# Nanobody variants against a Streptomyces winged helix-turn-helix protein

The nanobody covered a surface of helices and adjoining loops on a winged helix-turn-helix domain-containing protein from Streptomyces, where nonpolar side chains lay among charged ones. All structures and affinity outcomes described here were predicted, with no binding measurements behind them.

Target sequence, possibly a single domain of the protein: MSSYPLVGDGIDPVVLSRTLSLPHPQMRVVAFYLTARKDPEFDYGVVMTGQEIAEAIDMNRTTFSKQLPVLTKAGWLRVAQRHGNVTYYGLGPVAEPERSNVVPLRRTA

Starting nanobody: QLQLVESGGGLVQAGGSMRLSCAASRNIKNLLVGWHRQAPGKQRELVAKIFGSHTDYADSVKGRFTISRDNTKNTVYLQMNSLKVEDTAVYYCAAFNFSVLQEYWGQGTQVTVSS

Modelled complex:
């Protein structure tokens, strides 16, 4: 399957459809992380502060912060790096499109 | 329902400049907006995208093209400098609304770069 060209990001439609089951604030946060640039030098984390991300998606800062631990526990996000009090997140295993598309060994479903 | 209208295309000599505009019918603050292009006989490709303050570019246009937005005018721009014949294509504006997980496409504007 070729990359899905939704505004050119190649977001896997199967992964994107999984976000539809999330509460709306969580869906918006995951959608941001699906599209954002991942930095190899930061363990493929998104190198933006929580303030910057909240402003980028027009979400209240406190509302945004509340989503991070929930999404991390659910496997949508993972902690990529910590620098002092700043935590950078990347995509977690639930958001991995290649395994879902190539060999769907979902016997553990 | 979001409508996107491209403008600013036309004929330009190689080495020249051109600015494309993508006017949106609604607020663009929470949108991922991108410019794509399709040359005759080729696949459509992403040229540039903007989401919030973050931009990204195809390698073939880095340093020559700049994407920007004006939220007060609900408009996204593509400034194209140092144009090459290879940049000849129909340019499409596209947007993705994260709140409803919907994508939208404009009808395209022709850019022709003559040598």
């Amino acid at each position: 399957m070729s990359s899905y060209p939704l505004v050119g990001d190649g977001i896997d439609p199967v992964v994107l459809s999984r976000t539809l089951s999330l509460p709306h604030p969580q869906m918006r946060v995951v959608a941001f992380y699906l599209t954002a640039r991942k930095d190899p030098e930061f363990d493929y984390g998104v190198v933006m502060t929580g303030q910057e991300i909240a402003e980028a998606i027009d979400m209240n800062r406190t509302t945004f912060s509340k989503q991070l631990p929930v999404l991390t526990k659910a496997g949508w996000l993972r902690v990529a790096q910590r620098h002092g009090n700043v935590t950078y997140y990347g995509l977690g295993p639930v958001a991995e499109p290649e395994r879902s598309n190539v060999v769907p060994l979902r016997r553990t479903a | 329902q979001l409508q996107l209208v491209e403008s600013g295309g036309g004929l330009v000599q190689a080495g020249g400049s051109m600015r494309l505009s993508c006017a949106a019918s609604r607020n663009i603050k929470n949108l991922l907006v991108g410019w794509h292009r399709q040359a005759p006989g080729k696949q459509r490709e992403l040229v540039a995208k903007i989401f919030g303050s973050h931009t990204d570019y195809a390698d073939s246009v880095k340093g020559r093209f700049t994407i920007s937005r004006d939220n007060t005018k609900n408009t996204v721009y593509l400034q194209m400098n140092s144009l090459k014949v290879e940049d000849t294509a129909v340019y499409y504006c596209a947007a993705f609304n994260f709140s409803v997980l919907q994508e939208y496409w404009g009808q395209g504007t022709q850019v022709t770069v003559s040598s």

Residues were numbered sequentially along each chain, without an antibody numbering scheme. Each design was built from and compared with the current lead, initially the starting nanobody, and its changes were carried forward only if it became the lead.

## CDR2 and the charged target loops

The first design carried D56S, at a CDR2 aspartate that formed a salt bridge with target R37. Predicted affinity was lower. The complex could not be modelled reliably, but a short, neutral serine presumably could not replace the charge pairing.

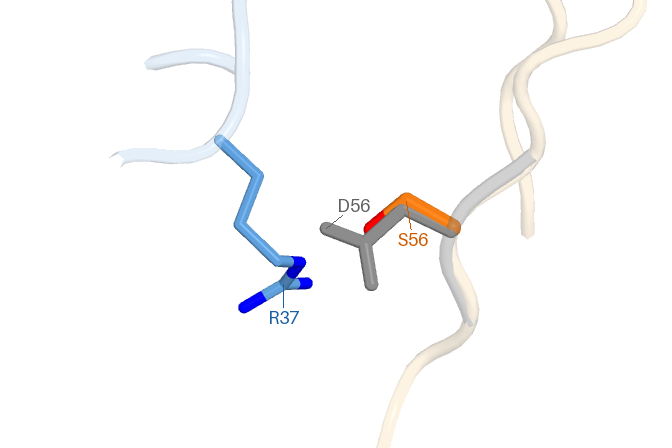
D56S is overlaid on the earlier pose near target R37, with the old side chain gray, the new one orange and target residues blue. Dashes in these pictures mark polar contacts in a single prediction; a bond that most other predictions lack is treated as absent in the text.

K49N replaced the CDR2 lysine that formed a salt bridge with target D9. This design also had lower predicted affinity. Its placement was uncertain, and loss of the positive charge facing D9 was a plausible cause.

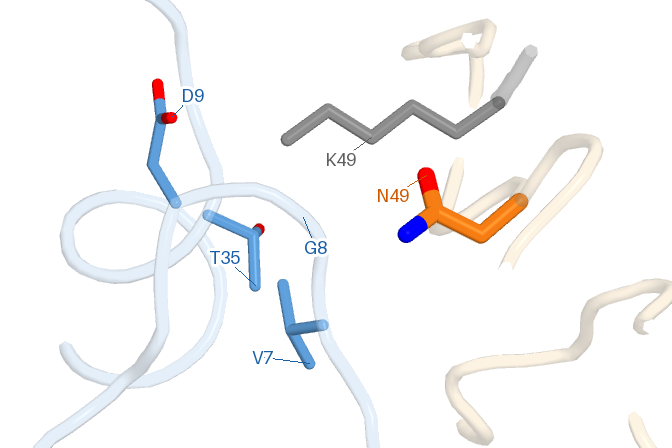
K49N is shown with target V7, G8, D9 and T35.

## CDR3 and CDR1 along the helical face

In CDR3, S99H replaced a serine that only grazed target H24, M27 and R28. Predicted affinity was about the same. The histidine made a backbone hydrogen bond with H24 and rested against R28. Binder N30 gained contact with target D58 while binder F96 lost target L6, so gains and losses may have balanced.

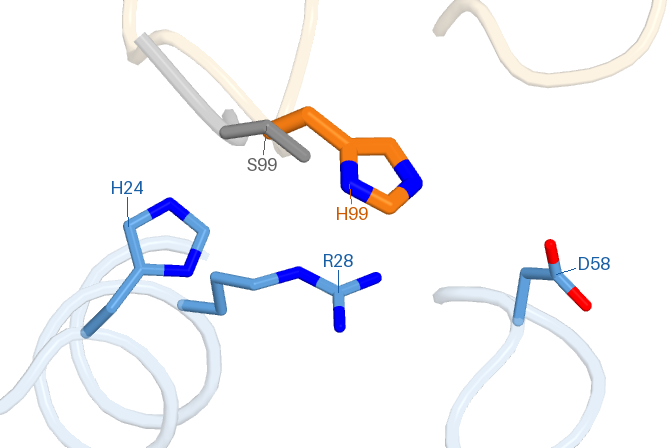
S99H is shown with target H24, R28 and D58.

L32R altered a CDR1 leucine in marginal contact with target T35. It left predicted affinity essentially unchanged. In a shifted pose, the arginine formed a salt bridge with target D9, binder N30 reached target D58, and binder F96 exchanged target L6 for I11. An added charge pair was apparently insufficient in this arrangement.

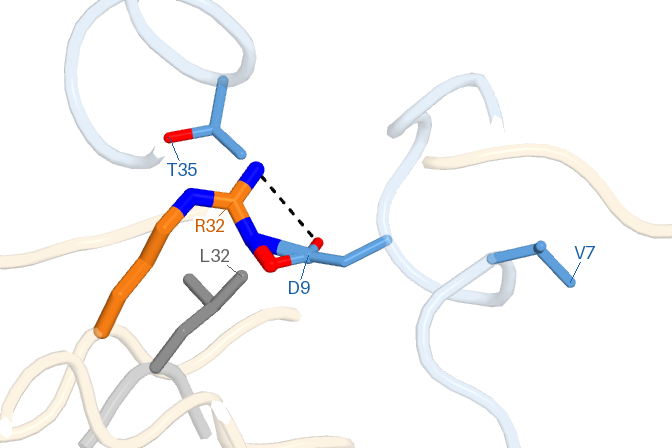
L32R is shown with target V7, D9 and T35.

The neighboring change, V33L, enlarged a residue with no persistent target contact. Predicted affinity stayed level. The leucine likewise made no stable contact, and although binder S99 and L101 both gained interactions with target R28, these brought no evident benefit.

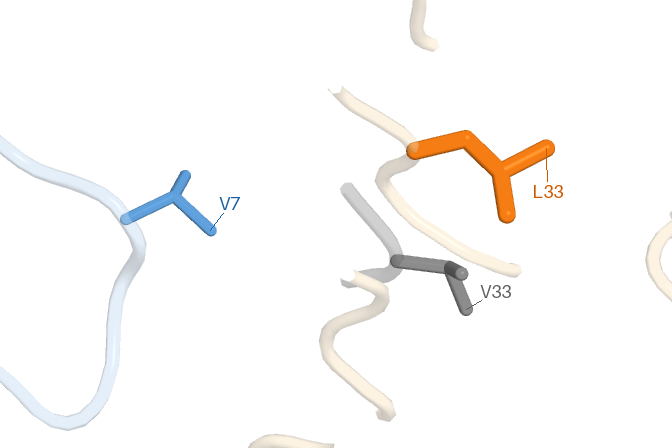
V33L is shown with target V7.

One design combined G34S, at a CDR1 glycine that brushed target V7, with F98M, at a CDR3 phenylalanine lying against target A31 and T35. The pair gave lower predicted affinity and no dependable pose. Flexible methionine may have fitted the helix less well than a ring, or serine may have crowded the glycine site, but the effects were not separated.

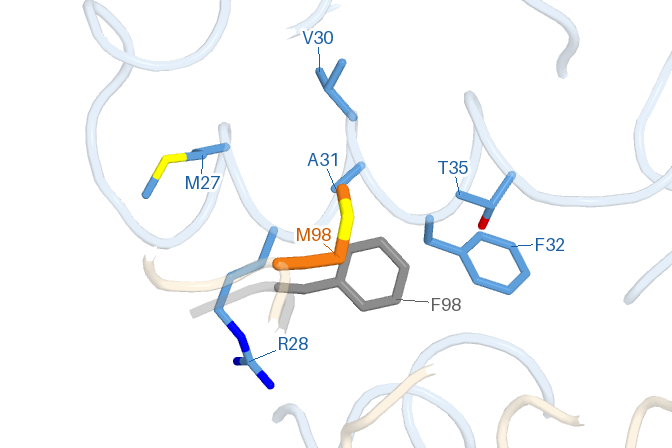
F98M is overlaid on the earlier pose near target R28, A31, F32 and T35.

F98Y added a hydroxyl to the same ring beside target A31 and T35. Predicted affinity was higher, and this design became the current lead. The tyrosine nestled against target A31, F32 and I57, hydrogen-bonded to T35 and made a backbone hydrogen bond with R28. Binder S99 also gained a hydrogen bond to R28, and binder E103 one to the backbone of target V7. Tyrosine probably suited this patch by combining nonpolar bulk with a partner for the threonine hydroxyl.

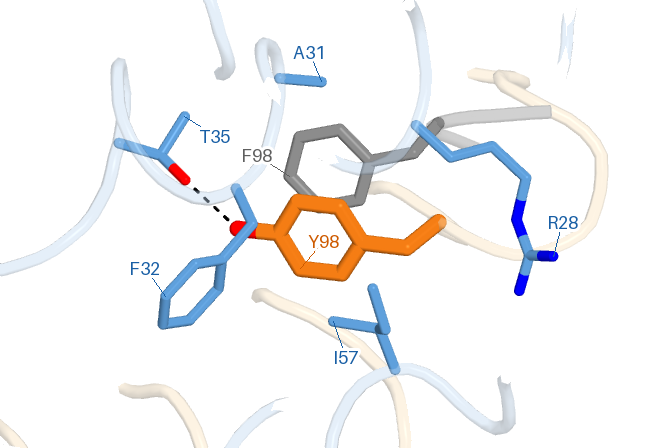
F98Y is shown with target R28, A31, F32, T35 and I57.

F96L and L101F were made together in CDR3, where F96 touched target L6 and V7, and L101 touched target M27 and R28. Predicted affinity was much lower. No reliable complex emerged, leaving open whether lost packing at position 96, added bulk at 101 or both were responsible.

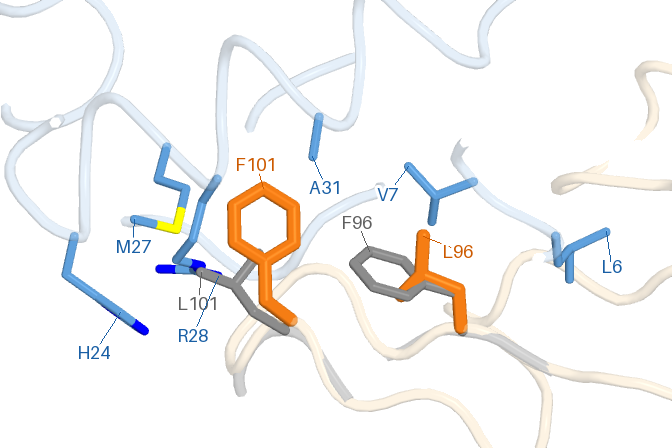
F96L and L101F are overlaid on the earlier pose near target L6, V7, M27 and R28.

L101N exchanged the leucine against target M27 and R28 for a polar residue of similar size. The result was far lower predicted affinity, with an unresolved binding mode. An amide was probably a poor match for methionine and the aliphatic stem of arginine.

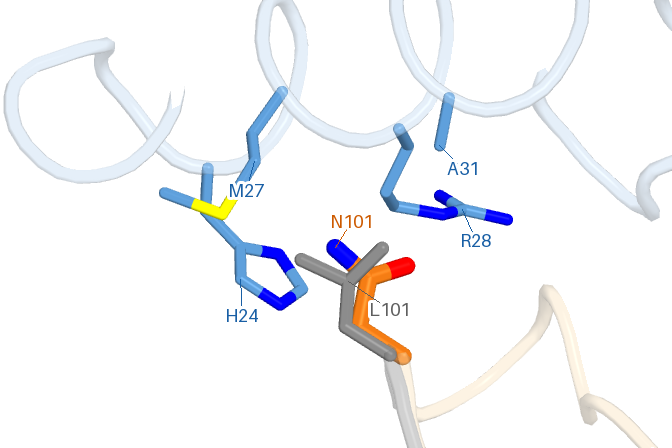
L101N is overlaid on the earlier pose near target H24, M27, R28 and A31.

S99W replaced a serine that, in the current lead, hydrogen-bonded to target R28. Predicted affinity was again much lower, and the new contacts could not be assigned. Because histidine had been tolerated before this bond formed, the cause may have been loss of the bond, the greater size of tryptophan or both.

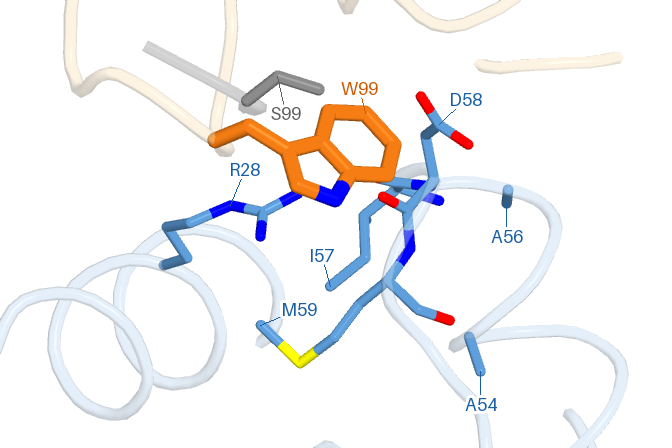
S99W is overlaid on the earlier pose near target R28, A56, I57 and D58.

## CDR3 and the target's N-terminal loop

E103R reversed the charge of a residue that lay against target P5 and L6 and hydrogen-bonded to the backbone of L6 and V7. With higher predicted affinity, this design became the current lead. The pose shifted, and the arginine formed a salt bridge with target D9 while contacting I11 and hydrogen-bonding to its backbone. Binder L46 gained target G8, and binder F96 gained I11. A long, positive side chain likely suited this acidic loop, although the neutral result of L32R suggested that its position mattered too.

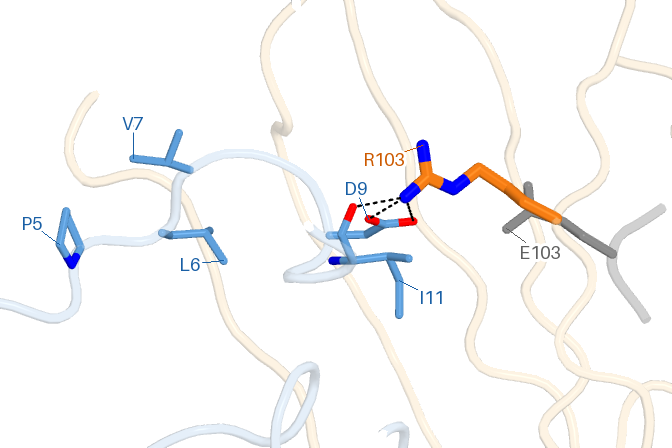
E103R is shown with target P5, L6, V7, D9 and I11.

## CDR2 and the helix around target A56

F51V and G52L were introduced together. Binder F51 had contacted target F32, A56 and I57, whereas G52 had no lasting contact. Predicted affinity was much higher, and both changes passed into the current lead. The valine only skimmed F32 and A56, the leucine lay against target E55 and A56, and binder N30 lost its contact with A56. Moving nonpolar bulk along the loop may have improved the fit to this helix, but neither change was tested alone.

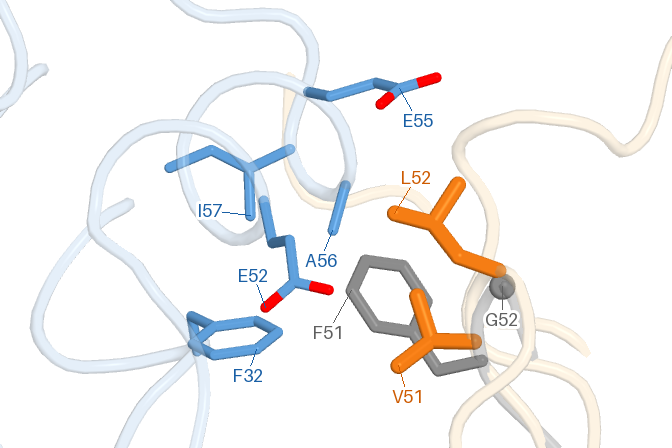
F51V and G52L are shown with target F32, E55, A56 and I57.

## CDR3 and the helix around target A31

Y98V replaced the tyrosine that engaged target R28, A31, F32, T35 and I57. This design had far lower predicted affinity. In a shifted pose, valine kept only A31 and I57 and made neither hydrogen bond. Binder N30, L101 and R103 also lost interactions, despite gains by H54 and F96. Valine was probably too small to span the patch and lacked a hydroxyl for T35.

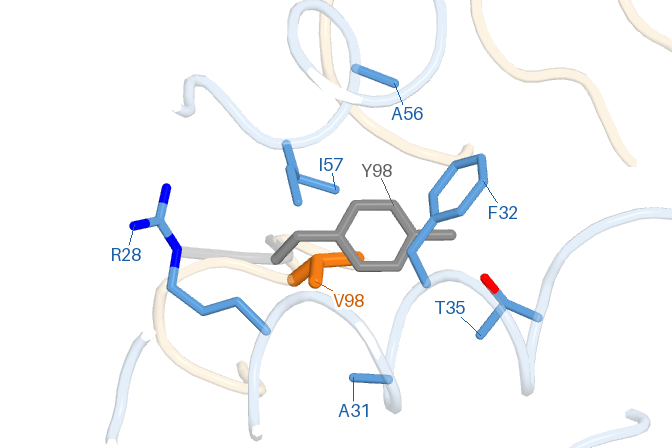
Y98V is shown with target R28, A31, F32, T35 and I57.

L101F was next made alone, at the leucine touching target M27 and R28. Predicted affinity was lower. The ring kept both partners and added target L16 and A31, but the nanobody moved. Binder L32, H36 and K49 gained interactions with target D9, while binder F96 and R103 lost their packing against target I11, and Y98 lost its backbone hydrogen bond with R28. The larger side chain seemed to gain contact at its neighbors' expense.

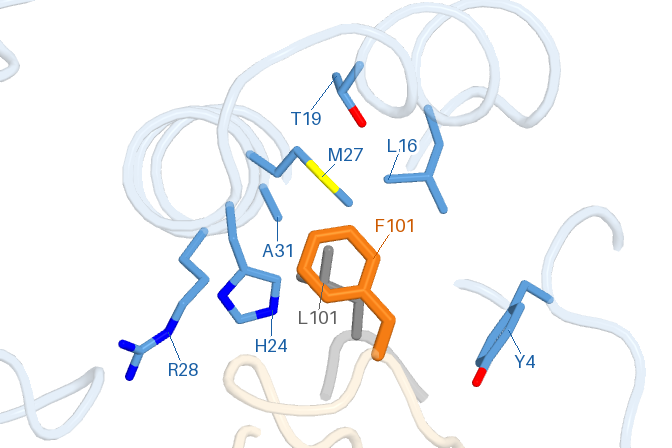
L101F is shown with target L16, M27, R28 and A31.

## The target loops and the CDR2 flank

K49W was paired with R103G. In the current lead, binder K49 hydrogen-bonded to the backbone of target T35, and R103 paired with target D9 and touched I11. Much lower predicted affinity followed. The pose changed, with tryptophan against target R37, glycine making no stable contact and binder L46 losing D9. Removing two positive charges near that aspartate was a likely cause, although the share of each change was unknown.

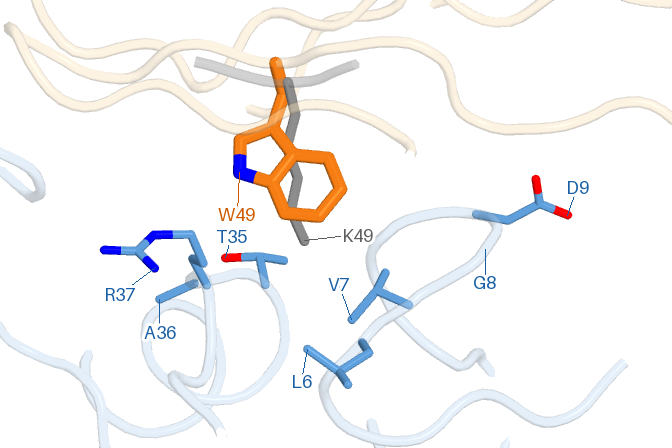
K49W is shown with target D9, T35, A36 and R37.

A58L enlarged a CDR2 alanine that had no consistent target contact. Predicted affinity was little changed. The pose shifted, but leucine also found no steady partner, consistent with a position outside the interface.

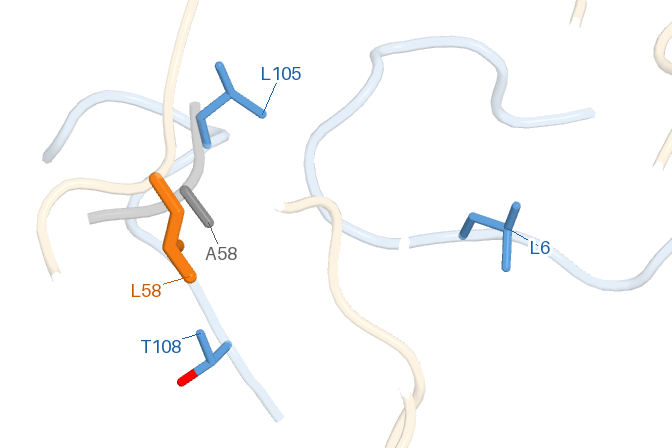
A58L is shown with target L6, L105 and T108.

## The interface as a whole

The best design carried F51V, G52L, F98Y and E103R. Its interface was modelled with confidence, and its predicted affinity was much higher than that of the starting nanobody.

Final nanobody: QLQLVESGGGLVQAGGSMRLSCAASRNIKNLLVGWHRQAPGKQRELVAKIVLSHTDYADSVKGRFTISRDNTKNTVYLQMNSLKVEDTAVYYCAAFNYSVLQRYWGQGTQVTVSS

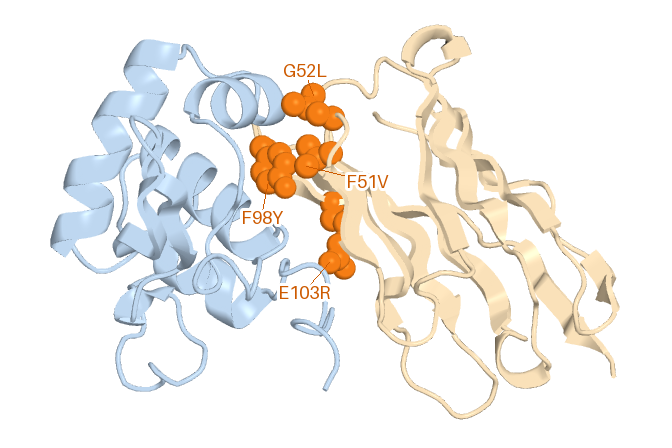
The final complex is shown with the target pale blue, the binder pale orange and the side chains that differ from the start as orange spheres.

On the target helices, the predictions favored tyrosine at binder position 98, covering target A31, F32 and I57 and hydrogen-bonding to T35. Beside it, they favored a small hydrogen-bonding residue at 99 for target R28 and a medium aliphatic residue at 101 for target M27 and R28. In CDR2, the preferred pair was V51 with L52, the leucine meeting target E55 and A56.

At the target loops, the predictions favored arginine at binder position 103 for target D9 and I11, aspartate at 56 beside target R37, and lysine at 49, which finally met the target T35 backbone. Binder F96 supplied nonpolar contact with target I11 and A31, though its contribution was never isolated. The predictions argued against neutralizing binder position 49 or 56, removing the ring at 98, placing tryptophan at 99, or making 101 polar or aromatic.